# Shaping a minibinder for a phage tail assembly chaperone

The target was a phage tail assembly chaperone protein (E, or 41 or 14) from Pseudomonadota, possibly a single domain of it.

Target sequence: MSNETDNVITLENPITRGEQSITVITLMKPNAGTLRGVSLAAVANAEVDALIKVLPRITSPSLTEQEVSALDLVDMVALAGKVVGFLSPASAR

Starting binder, 85 residues: SEEEETRALLTLQRAQRRFLKKALRKIIRLIRDLKRALANGEDDSDEEEKEHKRLLRIDKRGRRRTRRLIREAERIIARAEAALA

Modelled complex:
Amino acid sequence: MSNETDNVITLENPITRGEQSITVITLMKPNAGTLRGVSLAAVANAEVDALIKVLPRITSPSLTEQEVSALDLVDMVALAGKVVGFLSPASAR
Amino acid sequence: SEEEETRALLTLQRAQRRFLKKALRKIIRLIRDLKRALANGEDDSDEEEKEHKRLLRIDKRGRRRTRRLIREAERIIARAEAALA
Repeated sequence: MSNETDNVITLENPITRGEQSITVITLMKPNAGTLRGVSLAAVANAEVDALIKVLPRITSPSLTEQEVSALDLVDMVALAGKVVGFLSPASAR
Repeated sequence: SEEEETRALLTLQRAQRRFLKKALRKIIRLIRDLKRALANGEDDSDEEEKEHKRLLRIDKRGRRRTRRLIREAERIIARAEAALA
């Protein structure tokens, strides 16, 4: 099923780490520990403060909170969409 | 429980649509600002002009992706609403 590859986002504005450039982000399905200290409602509404805390826990390579807060708006939108998609029931298609 | 799943889906997709529409307005504003900067920046260096054009391409691609995401959310919402009617 191709939706597993749908957990990959190519950043329109790559993240620079010194000489390295992070372009491709893989997202992992969150579990209860992933949401520790974060309101599920805030995540479901794609609130920026919630995403800054959750995205580091589910991205590969793992982003820092500073990197998430500095994301281009278009890339934050794409990542937020993936996070909210994980909260949808599996039969939601 | 099927009805519960549909209501949960509807709640999440409506929140997603609201977020995406708000983001789309911001992206459109950024595109307009970049176009204005390019039009008014006749004395910009080559590097500055290239960076503005790069950002403009990024934001235009983001606008297209965001519009696509909104249409997808609207389709899901419509199907969920029909199922609950």

The binder's first helix lay along a largely hydrophobic stretch of the target, from Leu73 to Ala92, and also reached target Ala44, Asn45 and Ala46. Its second helix faced a more polar patch around target Glu12, Asn13 and Asp72.

All structures and binding outcomes here were computed rather than measured. Each mutant was built on, and compared with, the best design so far, called the baseline.

## Along the first helix

Under A15G, predicted affinity rose sharply, and this mutant became the baseline. Binder Ala15 only grazed target Ala44 and Asn45, as did the glycine. On the second helix, Ile58 lost contact with target Asn13, and Arg65 lost a hydrogen bond to the target's Val74 backbone and a salt bridge to its Asp75. These contacts do not explain the gain.

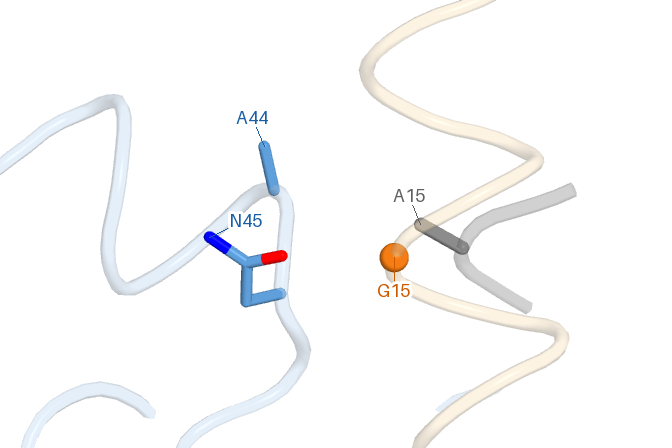
A15G beside target Ala44 and Asn45, with the old side chain in gray, the new residue in orange and the target in blue. Throughout, dashed lines are the polar contacts of just the one model drawn; a bond that most other predictions lack is treated as absent in the text.

The I27F mutant was expected to bind far less avidly than the baseline. Binder Ile27 had rested against target Leu73, and with phenylalanine there the binder could not be placed reliably. The ring may have been too bulky in this setting.

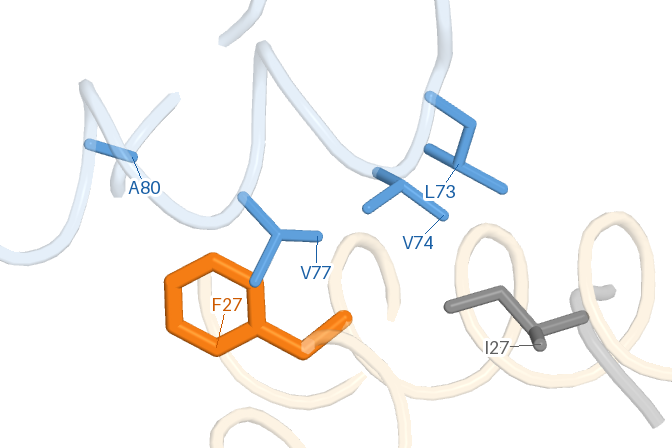
I27F laid onto the earlier design's pose, near target Leu73, Val74 and Val77.

Carrying Q16W, the binder was severely impaired in modelled binding. Its Gln16 had packed against target Val84. Tryptophan offers much more hydrophobic surface, but the complex was too uncertain to show where the ring went.

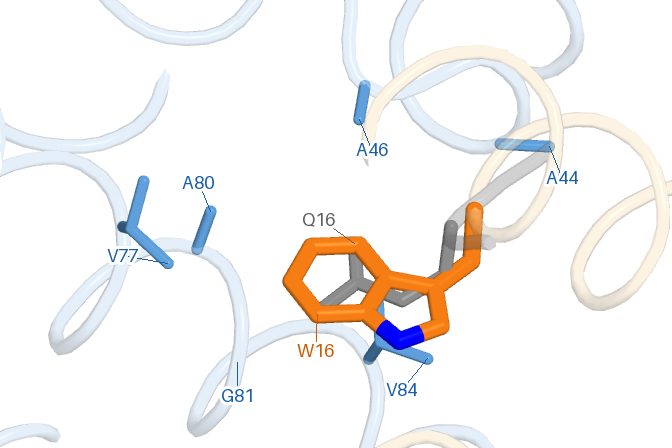
Q16W with target Ala46, Ala80, Gly81 and Val84.

With I27Y, computed affinity fell steeply. The change replaced the isoleucine touching target Leu73 with a ring bearing a polar hydroxyl, and no dependable binding arrangement emerged.

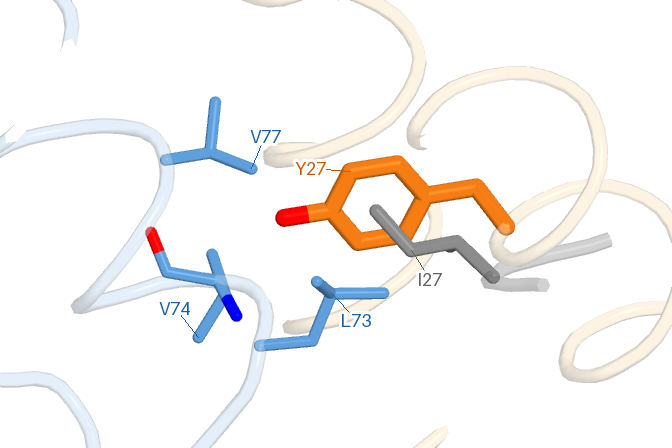
I27Y beside target Leu73, Val74 and Val77.

The I27M mutant was predicted to bind much more weakly than the baseline. Methionine is flexible and close to isoleucine in size, yet putting it opposite target Leu73 also left the docking uncertain. Bulk alone therefore seems unlikely to explain the losses at this position.

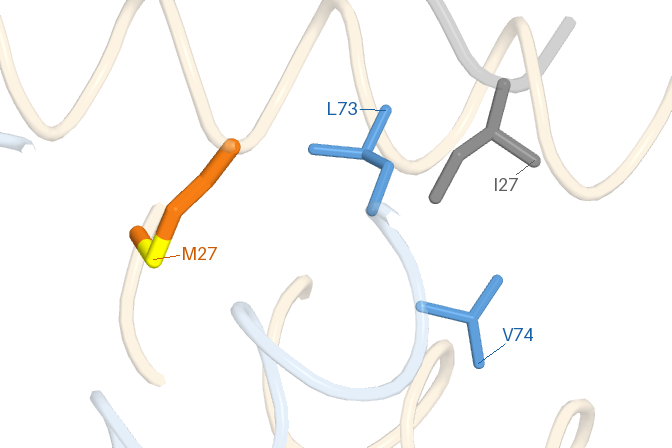
I27M overlaid on the earlier design's pose, with target Leu73 and Val74.

Carrying L20F, the binder fared far worse in predicted binding. Its Leu20 had only brushed target Val77. A larger residue could in principle close that gap, but the model gave no trustworthy placement from which to read new contacts.

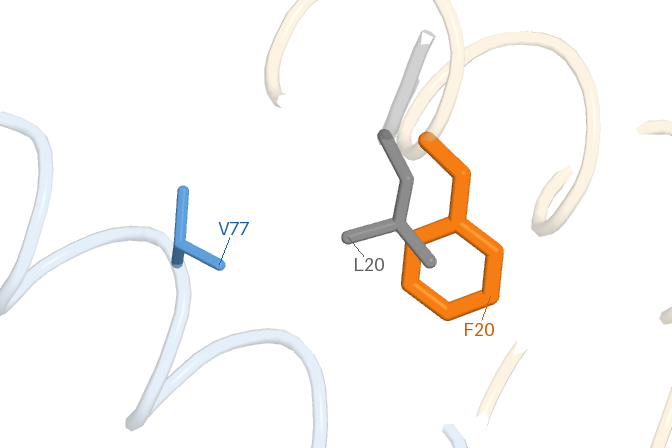
L20F next to target Val77.

## The polar patch

Under L55Q, modelled affinity moved upward, and the change joined A15G in the baseline. Leu55, on the binder's second helix, had scarcely reached target Asn13. Glutamine hydrogen-bonded to both Asn13 and Asp72 of the target, although binder Gln13 lost its bond to target Ser88. An amide probably suited these polar loop residues better than a hydrocarbon did.

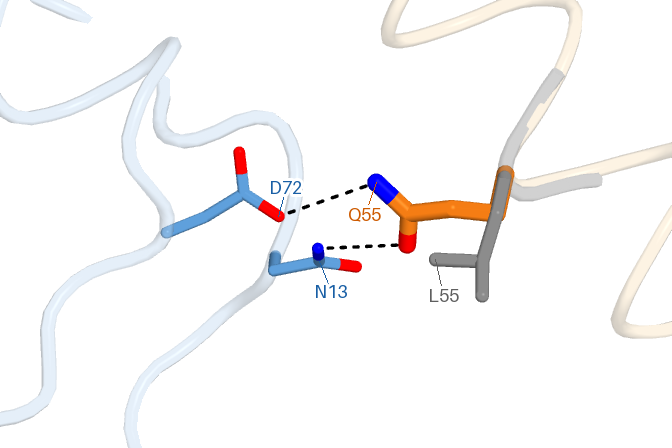
L55Q with target Asn13 and Asp72.

## The hydrophobic face and its neighbors

The Q16W/I27F/D44L mutant was expected to bind more avidly than the baseline, and all three changes were carried forward. Where binder Gln16 had met only target Val84, Trp16 also covered target Ala46, Ala80 and Gly81, small residues that plausibly leave room for a broad ring. Binder Phe27 kept the contact with target Leu73 and added Val74. Position 44, in a binder loop, made no lasting target contact before or after. Binder Arg65 traded packing against target Ala78 for a salt bridge to target Glu12.

Both aromatic changes had done badly alone, before L55Q was present. Their effect evidently depended on the surrounding sequence, and no single change can take the credit.

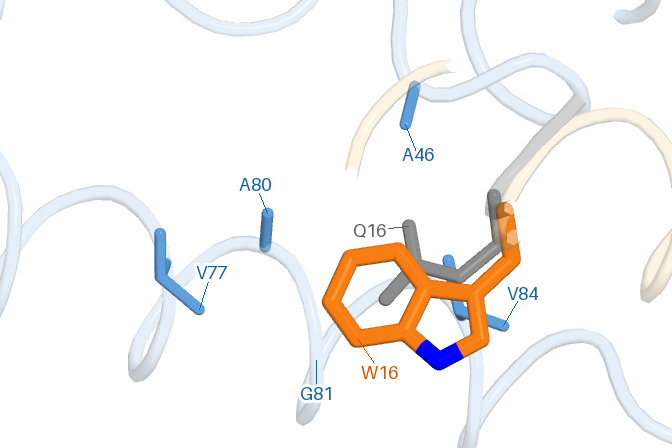
Q16W among target Ala46, Val77, Ala80, Gly81 and Val84.

Carrying F27W, the binder was impaired in predicted binding. Tryptophan touched target Leu73 and Val74 just as phenylalanine had, while binder Phe19 and Ala23 gained contacts with target Val48 and Leu73, respectively. The contacts leave the decline unexplained, though the larger ring may have fitted less comfortably.

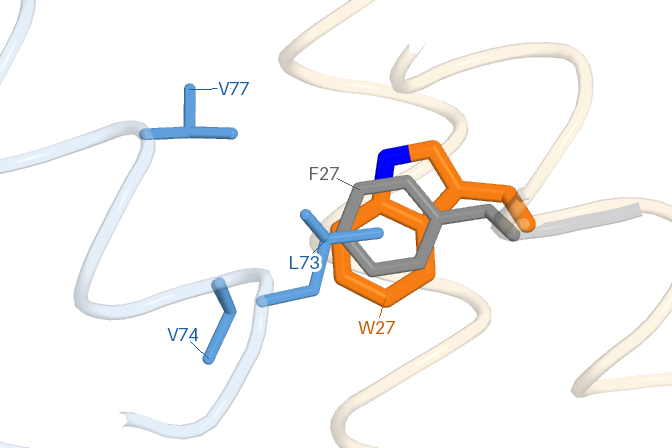
F27W against target Leu73, Val74 and Val77.

Under H52Y/I58M/D59Y, computed affinity dropped. Binder position 52 had no steady target contact either way, and Met58 kept isoleucine's contacts with target Glu12 and Val74. Tyr59 replaced a negative charge near target Asp72 with packing and a hydrogen bond, which looked favorable locally.

The first helix, however, both gained and lost contacts. Among the losses, binder Leu9, Leu12 and Phe19 parted from target Ala92, Ser88 and Ala80, respectively. That rearrangement may have outweighed any local benefit.

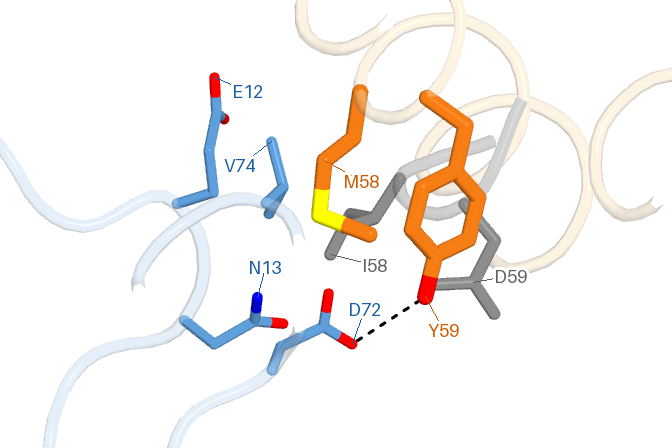
I58M and D59Y with target Glu12, Asn13, Asp72 and Val74.

The W16K mutant was predicted to bind less avidly than the baseline. Lysine still reached target Val84 but gave up Ala46, Ala80 and Gly81. A slender, charged side chain was probably a poor substitute for a flat ring on this nonpolar surface.

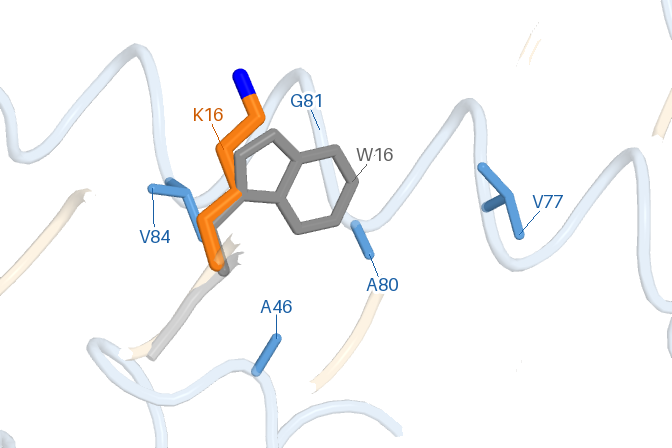
W16K facing target Ala46, Ala80, Gly81 and Val84.

Carrying A23I/F27Y/L30Y, the binder was greatly weakened in modelled binding. Its Ile23 turned glancing contacts with target Leu73 and Val77 into packing, and Tyr30 did likewise at Leu73. Binder Tyr27 kept target Leu73 but swapped packing against Val74 for a hydrogen bond to its backbone. Meanwhile, binder Arg54 and Gln55 lost their hydrogen bonds to target Asn13 and Asp72. Crowding around Leu73 may have pushed the second helix off the polar patch.

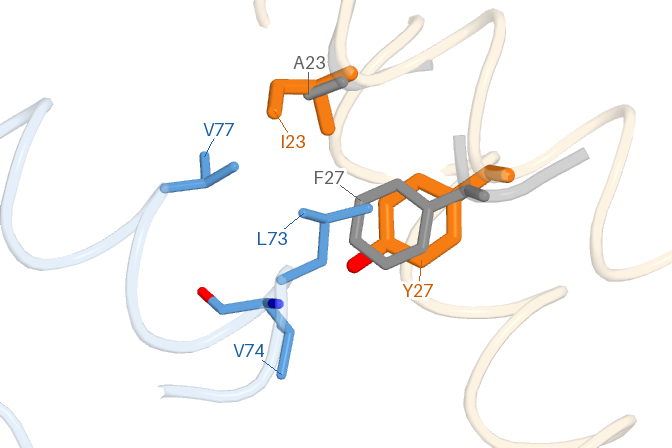
F27Y and A23I beside target Leu73, Val74 and Val77.

## The edge of the site and the second helix

Under E5A, predicted affinity stayed about level, and the baseline was kept. Glu5, early in the binder's first helix, had leaned on target Pro89 and hydrogen-bonded to target Ser91. Alanine merely skimmed Pro89, suggesting that those contacts contributed little.

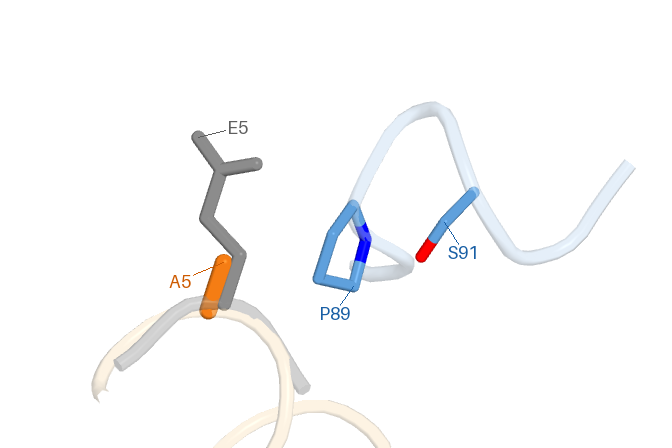
E5A near target Pro89 and Ser91.

The Q55P mutant was expected to bind far less tightly than the baseline. It removed the amide that bonded to target Asp72, and no reliable complex resulted. Proline also lacks a backbone amide hydrogen, so it may have disrupted the second helix.

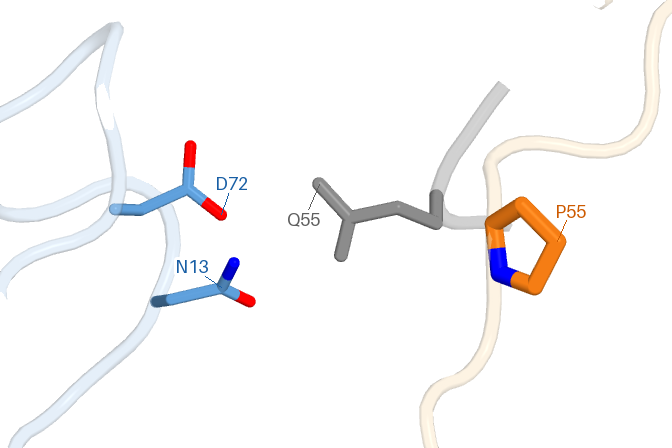
Q55P laid onto the earlier design's pose, with target Asn13 and Asp72.

Carrying L9I/F27W/R61E, the binder lost ground in computed binding. Its Ile9 retained target Pro89 and Ala92, and its Trp27 retained target Leu73 and Val74. Reversing the charge at binder position 61 removed the salt bridge to target Glu12. That was a plausible cost, but F27W had already hurt alone, so the blame cannot be assigned to R61E.

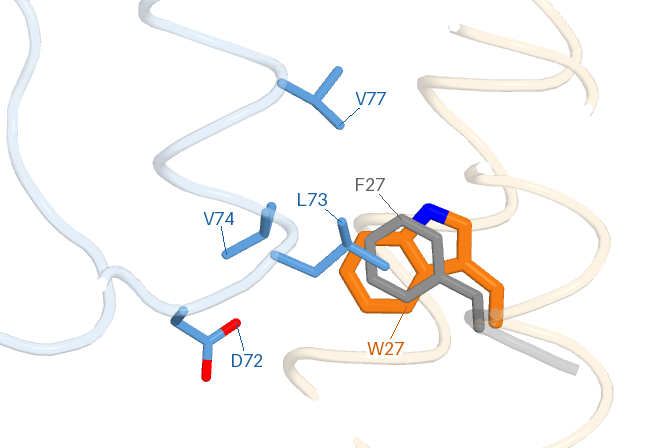
F27W with target Asp72, Leu73, Val74 and Val77.

Under L9I/F27W/G62F, predicted affinity fell a long way. Binder Gly62 had lightly touched target Val74, and the mutant had no credible docked position. Since L9I and F27W had allowed docking in the previous mutant, suspicion falls on Phe62, which may have lacked room.

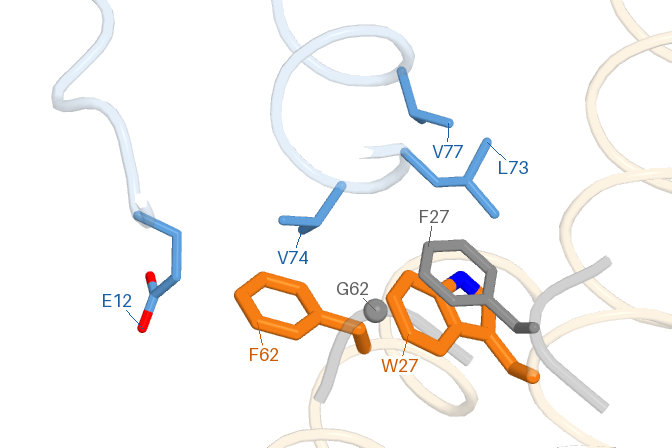
F27W and G62F near target Glu12, Leu73, Val74 and Val77.

## The whole interface

The best design carried A15G/Q16W/I27F/D44L/L55Q and was predicted to bind far better than the starting binder.

Final sequence: SEEEETRALLTLQRGWRRFLKKALRKFIRLIRDLKRALANGEDLSDEEEKEHKRQLRIDKRGRRRTRRLIREAERIIARAEAALA

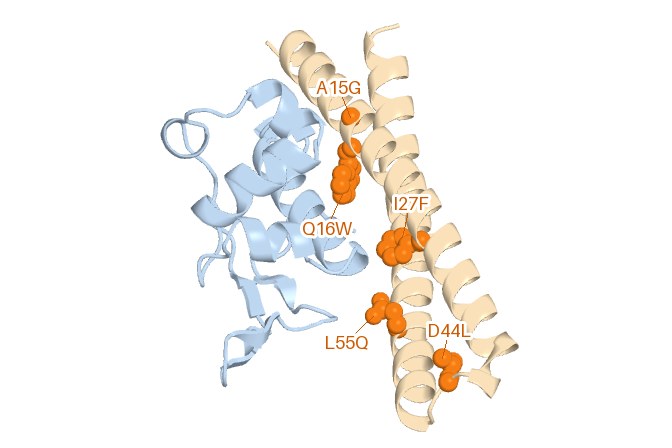
The final complex, with the target in pale blue, the binder in pale orange and side chains that differ from the start as orange spheres.

Against this target, the predictions favored a first helix with a hydrophobic face built from Leu9, Leu12, Trp16, Phe19 and Phe27. Binder position 16 did better with a broad ring than with lysine over target Ala46, Ala80 and Gly81, while position 27 preferred phenylalanine to tryptophan against target Leu73 and Val74. Both rings were favored only in combination with other changes. Glycine was strongly preferred to alanine at binder position 15, and Glu5 appeared dispensable.

On the second helix, the predictions favored polar partners for the target's loops, most clearly Gln55 for target Asp72. The best design also paired Arg54 with target Asn13, and Arg61 and Arg65 with target Glu12, while Ile58 packed against target Glu12 and Val74. The models argued against proline at binder position 55, phenylalanine at 20 and probably at 62, and several enlarged side chains together around target Leu73.